Mutations in a minibinder against the tRNA-binding domain of phenylalanine-tRNA ligase

The starting design was a 69-residue minibinder set against the tRNA-binding domain of the phenylalanine-tRNA ligase beta subunit from Thermotoga maritima.

Target sequence: FNVSGEIITARVIERFDHPASEKLIVCKVDTGKRIYTVITADKTVNEGDYVILALEGATLNNGLKIEPREFKGVISEGMLCSLEELGLEEKSDRVYRFPDPVELGVNVV

Starting design: MKKYKSVFDLSKEEMKKLVKKIKKQYKDYDKLSNKERREIIEKLIKERGVENFSFGSAELYLADYDDSN

Modelled complex:
């Protein structure tokens, strides 16, 4: 289990299509302290969703270390996590969404 | 055969080749189910000696190397 760093609860407050990719969306993600721009390939993510955001310096179970990264011309400041990426499920196809509202900015690891 | 710990260790050139192969071999890939797309990615990365991936992260990174947009 190699998950570490700042991996926190957050809320998607805005989503819009990526200007340069039909496969990507741009999300504005609120952690209670600030709003981050985060790119995801999961088109089912929508405004109002409560999600798990991995921020710069976090290491996910798949070995990915989170850094600000440009995807088709837009910088993503973090990653919206699936349970697979957190090592909580063997396979998970989508960004995890809490079934009910949760407190923002709470570390989940 | 080269071994990679994760799909994210593939070079830019190798990622572009993977995207091209997906587009050639799998008509309407983007319209397939998540399960079908995962199976395709798993097959292709195992052929390249990749040990680890997660579906959401893999799809995000593959989209960055897709020249069709």
């Amino acid at each position: 289990f190699n998950v570490s760093g700042e991996i926190i609860t957050a809320r998607v407050i805005e989503r819009f299509d990526h200007p340069a990719s039909e496969k990507l969306i741009v999300c504005k993600v609120d952690t209670g302290k600030r709003i981050y721009t985060v790119i995801t390939a999961d088109k089912t993510v929508n405004e109002g969703d409560y999600v798990i955001l991995a921020l710069e310096g976090a290491t996910l179970n798949n070995g990915l270390k989170i850094e600000p990264r440009e995807f088709k011309g837009v910088i993503s400041e973090g990653m919206l996590c699936s349970l697979e990426e957190l090592g909580l499920e063997e396979k998970s196809d989508r960004v995890y969404r809490f079934p009910d509202p949760v407190e923002l900015g709470v570390n989940v690891v | 055969m080269k071994k990679y710990k994760s799909v994210f260790d593939l070079s830019k050139e190798e990622m572009k080749k993977l995207v091209k192969k997906i587009k050639k071999q799998y008509k309407d890939y983007d319209k397939l189910s998540n399960k079908e797309r995962r199976e395709i990615i798993e097959k292709l990365i195992k052929e390249r000696g990749v040990e680890n991936f997660s579906f959401g992260s893999a799809e995000l990174y593959l989209a960055d190397y897709d020249d069709s947009n």

All structures and binding changes described here were computed, and none was measured. Residues belong to the binder unless marked as the target's.

From helix 2, R38 formed salt bridges with target E84 and D93. Around the start of helix 3, S54 and S57 hydrogen-bonded to target N62 and E85. Further along, L60 rested on target I39, T40 and F71. In the loops, F8 lay against target N62 and L64, while D30 and D66 paired with target K23.

1. The first mutant combined S6N, G56Q and D64K. S6 had grazed target N62, and G56 target E85. D64, in helix 3, had paired with target R69 and contacted target F71 and K72. Relative to the starting design, the mutant was predicted to bind better. N6 hydrogen-bonded to the backbone of target N62, Q56 to that of target D93, and K64 to that of target E70. These bonds may together have outweighed the lost salt bridge. The mutant became the running best.

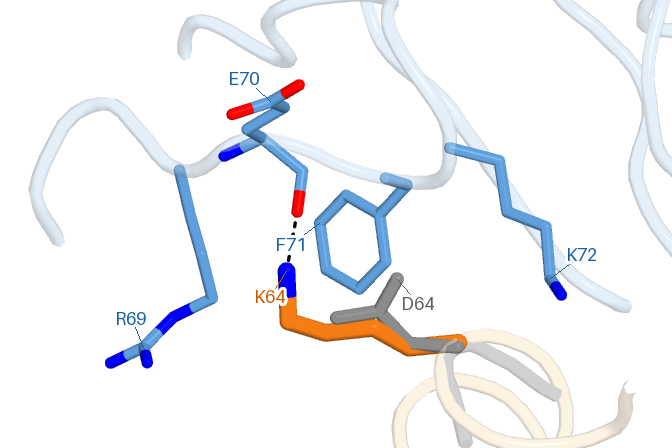
D64K beside target R69, E70, F71 and K72, with the old side chain gray, the new one orange and target residues blue. Dashes in these pictures mark polar contacts in a single prediction; the discussion ignores those that don't recur across predictions.

2. D30Q, S54R and N69R changed three loop residues. D30 had paired with target K23, S54 had contacted target N62, E84 and E85, and N69 had touched target S21 and E22. In predicted binding, the running best had a large advantage. The mutant could not be placed reliably on the target. Arginine may have been too bulky at position 54 despite the nearby glutamates, and D30Q removed a favorable charge.

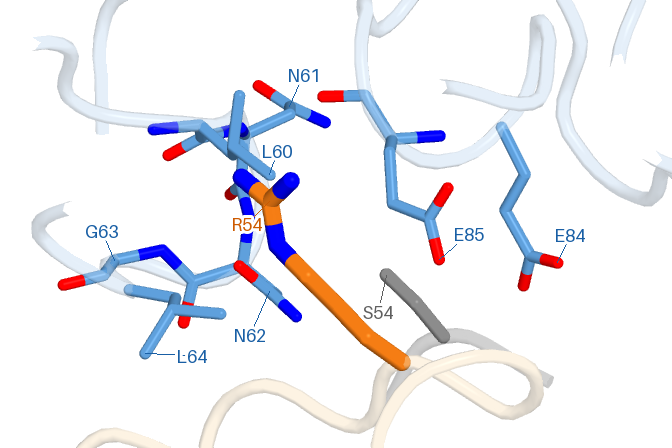
S54R overlaid on the running best's pose, near target N62, E84 and E85.

3. F8G, R38A and K64L came next. F8 had rested on target L64 and R69, R38 had bridged target E84 and D93, and K64 had contacted target E70 and F71. The mutations were predicted to make a much looser binder than the running best. A38 had no lasting target contact, G8 made only a backbone hydrogen bond to target R69, and binder L64 lay against target F71 and K72. Losing both the salt bridges and the aromatic packing plausibly explained the decline.

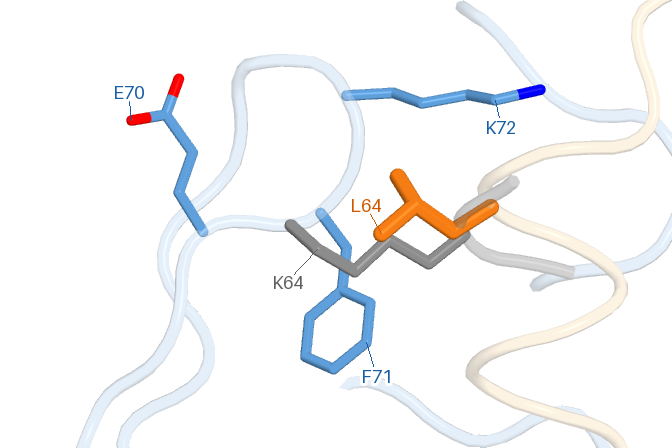
K64L with target E70, F71 and K72.

4. S54A was paired with Y65F. S54, just before helix 3, had hydrogen-bonded to target N62 and leaned on target E84 and E85. Y65, within that helix, had no persistent contact. Relative to the running best, this mutant was expected to bind better. A54 kept the packing without the hydrogen bond, F65 brushed target K72, and Q56 gained contact with target D42. A methyl group may cost less to bury at position 54 than a hydroxyl, although neither mutation was tested alone. Both were carried forward.

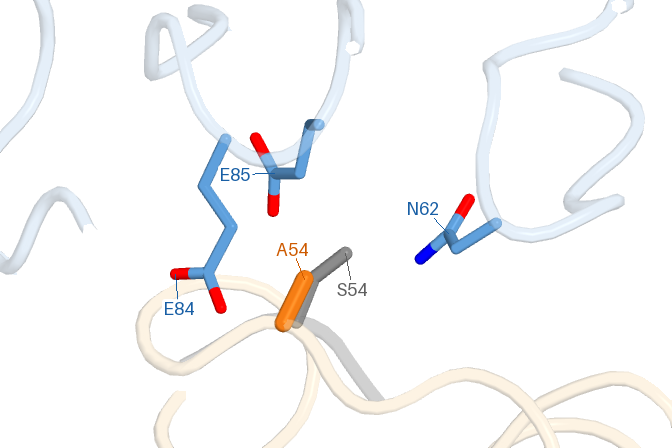
S54A with target N62, E84 and E85.

5. This mutant carried N6S, Q56S and S57N. N6 had hydrogen-bonded to the target backbone at N62 and G63, and Q56 to the target backbone at D42 and D93. S57 had bonded to target N62 and E85. The computed comparison strongly favored the running best. N57 kept those partners and added contact with target M79, but both new serines only skimmed the surface. They were probably too short to make the backbone bonds.

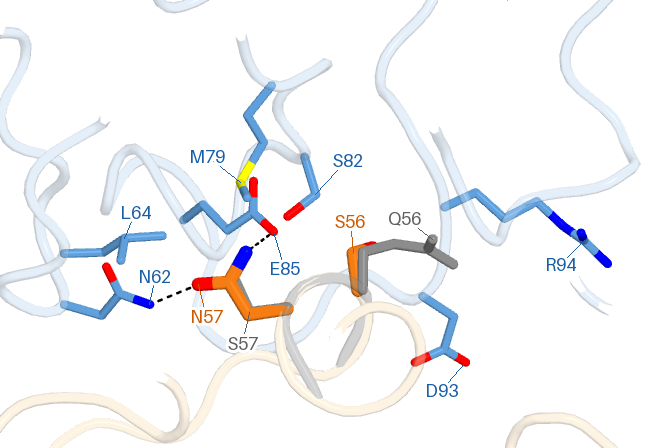
Q56S and S57N among target N62, M79, S82, E85, D93 and R94.

6. K35R and R38H in helix 2 were combined with S57R. K35 had lightly touched target D93, R38 had paired with target E84 and D93, and S57 had bonded to target N62 and E85. The result was predicted to be a far looser binder than the running best. R35 remained peripheral, and H38 offered a hydrogen bond to target D93 in place of the salt bridges. R57 paired with target E85 and reached target N61 and L64, while N6 lost contacts nearby. Mostly neutral histidine probably substituted poorly for arginine, and R57 may have displaced N6.

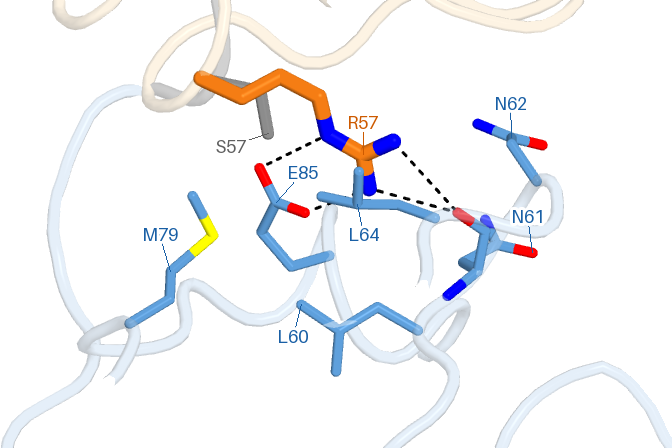
S57R with target N61, N62, L64, M79 and E85.

7. N6S, D30T and F55H were made together. N6 had bonded to the target backbone, and D30 had paired with target K23. F55, in helix 3, had lain against target D93, its backbone bonded to target E84. Relative to the running best, this mutant was expected to bind much worse. No dependable pose emerged. Shortening residue 6 and removing the charge at residue 30 could have weakened separate parts of the interface at once.

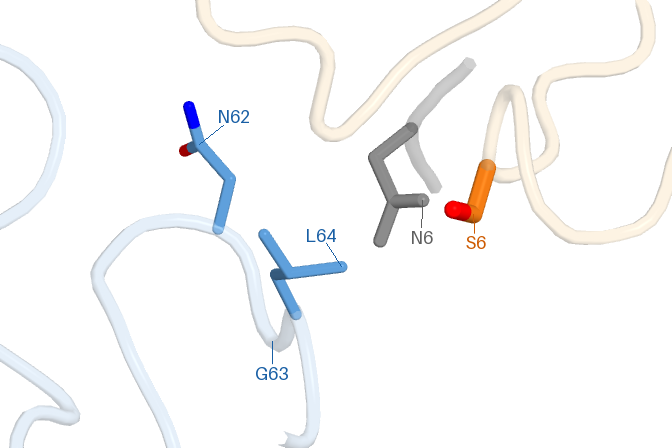
N6S with target N62, G63 and L64.

8. The next set was F8D, K35Q and F53Q. F8 had covered target L64 and R69, whereas K35 and F53 had only grazed target D93 and E84, respectively. The predicted advantage lay with the running best by a wide margin, and the mutant's position was uncertain. Aspartate, like glycine earlier, probably could not replace a broad nonpolar ring against the target's leucine.

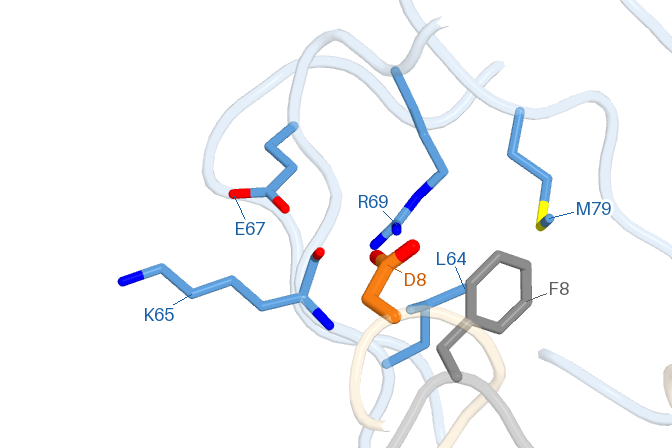
F8D overlaid on the running best's pose, near target L64, R69 and M79.

9. N6M, F55H and K64Y altered residues that had contacted, respectively, target N62 to L64, target E84 and D93, and target E70 to K72. They were predicted to make the binder much looser than the running best. No reliable contacts could be assigned. Methionine lacks the amide with which asparagine can bond to a backbone, but the other mutations may have contributed as well.

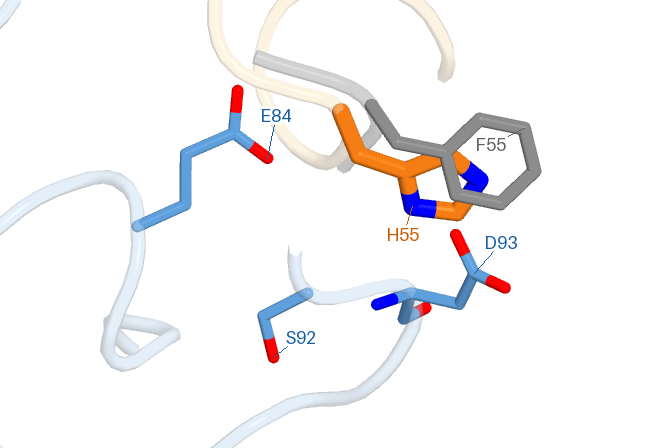
F55H with target E84, S92 and D93.

10. R38H and S57N reappeared, now with F53H. R38 had bridged target E84 and D93, F53 had brushed target E84, and S57 had bonded to target N62 and E85. Relative to the running best, predicted binding was far worse, and the arrangement of the complex was unresolved. Loss of the positive charge at position 38 was again a plausible cause.

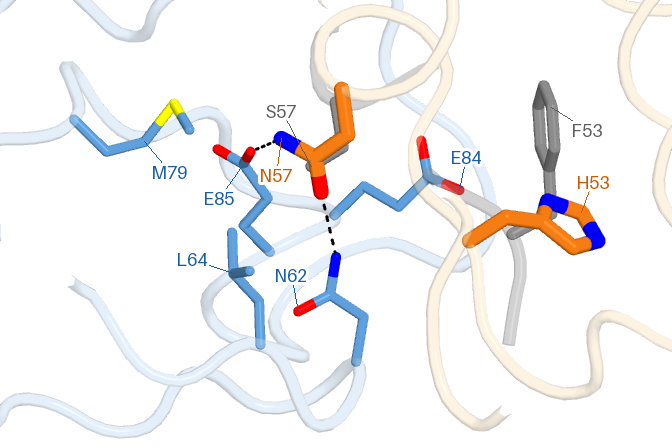
S57N and F53H with target N62, L64, M79, E84 and E85.

11. R38E was combined with Y61F and D67L. R38 had faced the acidic pair of target E84 and D93, while Y61 and D67 had made glancing contact with target R69 and K72, respectively. The running best held a large computed advantage. The mutant had no trustworthy pose, but a glutamate at position 38 would probably be repelled by the carboxylates that had attracted arginine.

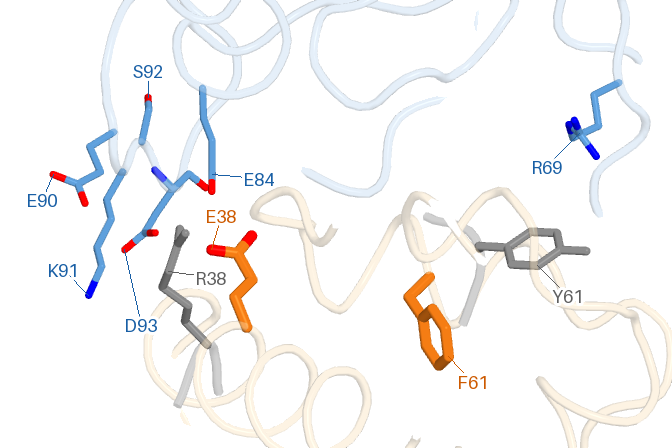
R38E and Y61F overlaid on the running best's pose, near target R69, E84, K91 and D93.

12. V7I, E14D and S57G followed. Neither V7, in a loop, nor E14, in helix 1, had a stable target contact. S57 had bonded to target N62 and E85 through its side chain, and to target E85 through its backbone. The mutations were expected to make a tighter binder than the running best. I7 and D14 still did not engage the target, and G57 kept only the backbone bond. Elsewhere, K5 and N52 gained contact with target F1, and R38 bonded to the backbone of target S92. Removing the side chain may have let the binder settle more closely, though indirect effects of the other mutations could not be excluded. All three were carried forward.

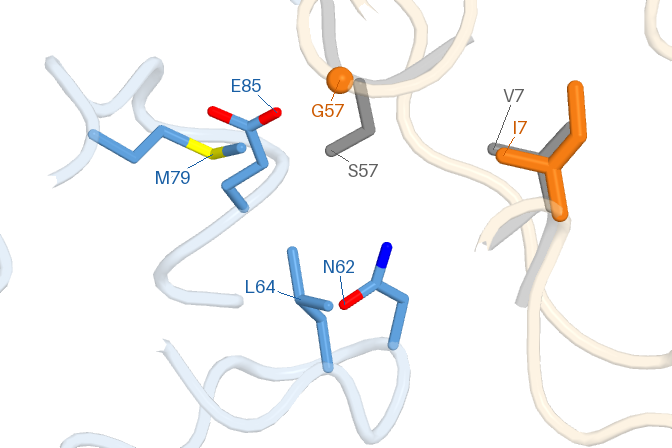
S57G and V7I with target N62, L64, M79 and E85.

13. N6D was paired with L60V. N6 had bonded to the backbone of target N62 and touched target L64, and L60 had sat on target I39, T40 and F71. Relative to the running best, the mutant was predicted to bind much worse. D6 hydrogen-bonded to target N62 but lost its packing. V60 touched target T40, A41 and F71 and no longer reached target I39. Valine may have underfilled this largely nonpolar patch, and a charge may have suited position 6 poorly.

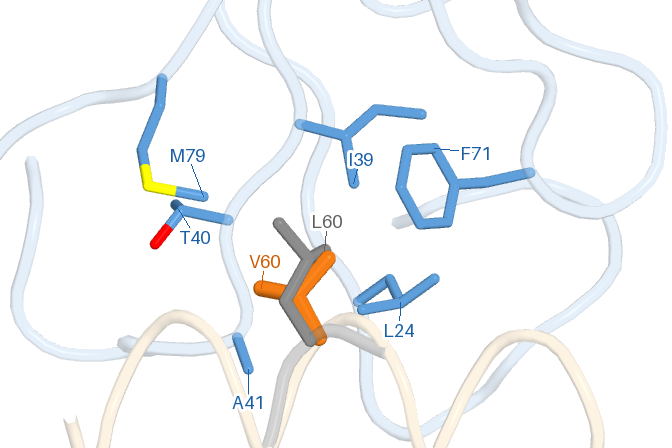
L60V among target L24, I39, T40, A41, F71 and M79.

14. This mutant carried N6I, N34R and R38D. N6 had contacted target N62 and L64. In helix 2, N34 had leaned on target D93, which was also a salt-bridge partner of R38. Modelled binding heavily favored the running best, and the mutant could not be positioned with confidence. Charge reversal at position 38 was a likely contributor, as with R38E.

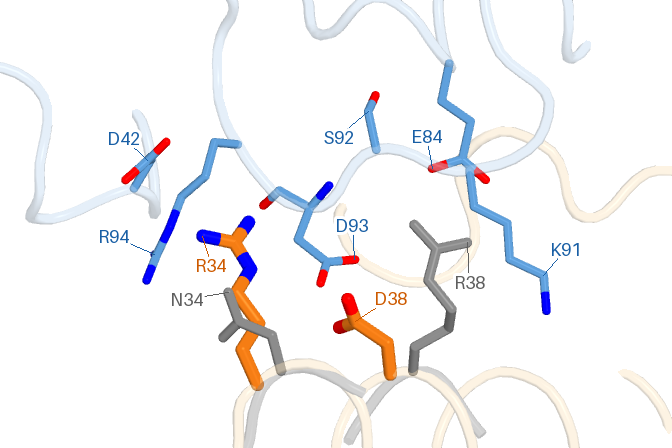
R38D and N34R overlaid on the running best's pose, near target E84, K91, D93 and R94.

15. N34D was combined with A54S, which restored the original serine. N34 had rested on target D93, and A54 on target E84 and E85. The expected result was a much looser binder than the running best. Its contacts were uncertain. D34 would put a negative charge beside target D93, and the outcome also fitted a preference for alanine at position 54, but the two effects could not be separated.

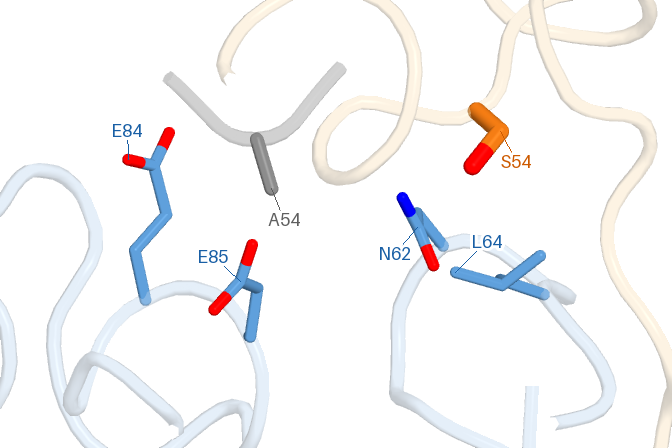
A54S overlaid on the running best's pose, near target N62, L64, E84 and E85.

16. N6Y, F55S and E59W were introduced together. N6 had contacted target N62 and L64, F55 had met target E84 and D93, and E59, in helix 3, had just reached target A41. Relative to the running best, computed binding was far worse. With no reliable pose, the contacts offered no explanation. Added bulk at positions 6 and 59 and loss of the ring at 55 were all possible causes.

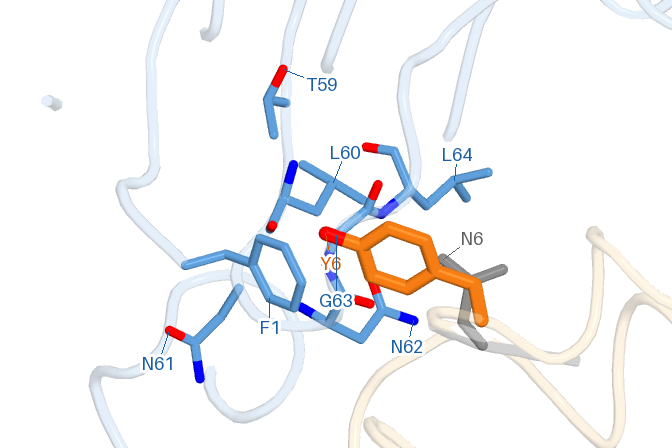
N6Y overlaid on the running best's pose, near target F1, N62, G63 and L64.

The best design overall was mutant 12, which was predicted to bind far better than the starting design. It carried S6N, V7I, E14D, S54A, G56Q, S57G, D64K and Y65F, and its interface was modelled with confidence.

Final design: MKKYKNIFDLSKEDMKKLVKKIKKQYKDYDKLSNKERREIIEKLIKERGVENFAFQGAELYLAKFDDSN

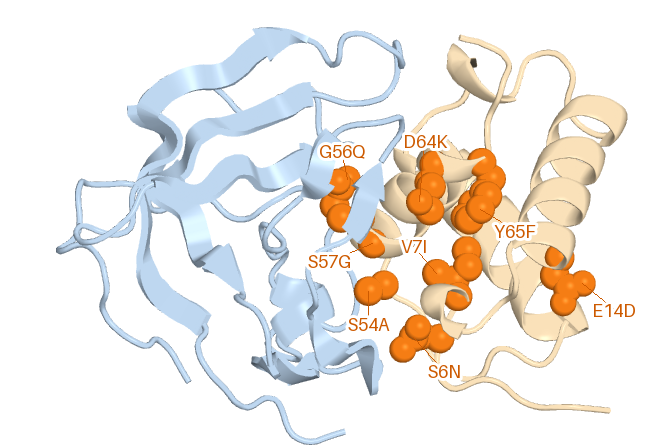
The whole final complex, with the target pale blue, the binder pale orange and side chains that differ from the start as orange spheres.

Because every mutant combined several mutations, the preferences at single positions remained inferences. The predictions favored arginine at position 38, facing target E84 and D93, with neutral N34 and aromatic F55 against target D93. Beside target E85 they favored very small residues, alanine at 54 and glycine at 57. Amides at 6 and 56 appeared well suited to bonding with the target backbone. Large nonpolar side chains were preferred at 8, against target L64, R69 and M79, and at 60, against target I39, T40 and F71. The favored design also used K64 to bond to the backbone of target E70, D30 and D66 to pair with target K23, and D67 to pair with target K72. The predictions argued against replacing R38, adding negative charge near target D93, enlarging residues 54 or 57, exchanging N6, or trimming F8, Q56 or L60.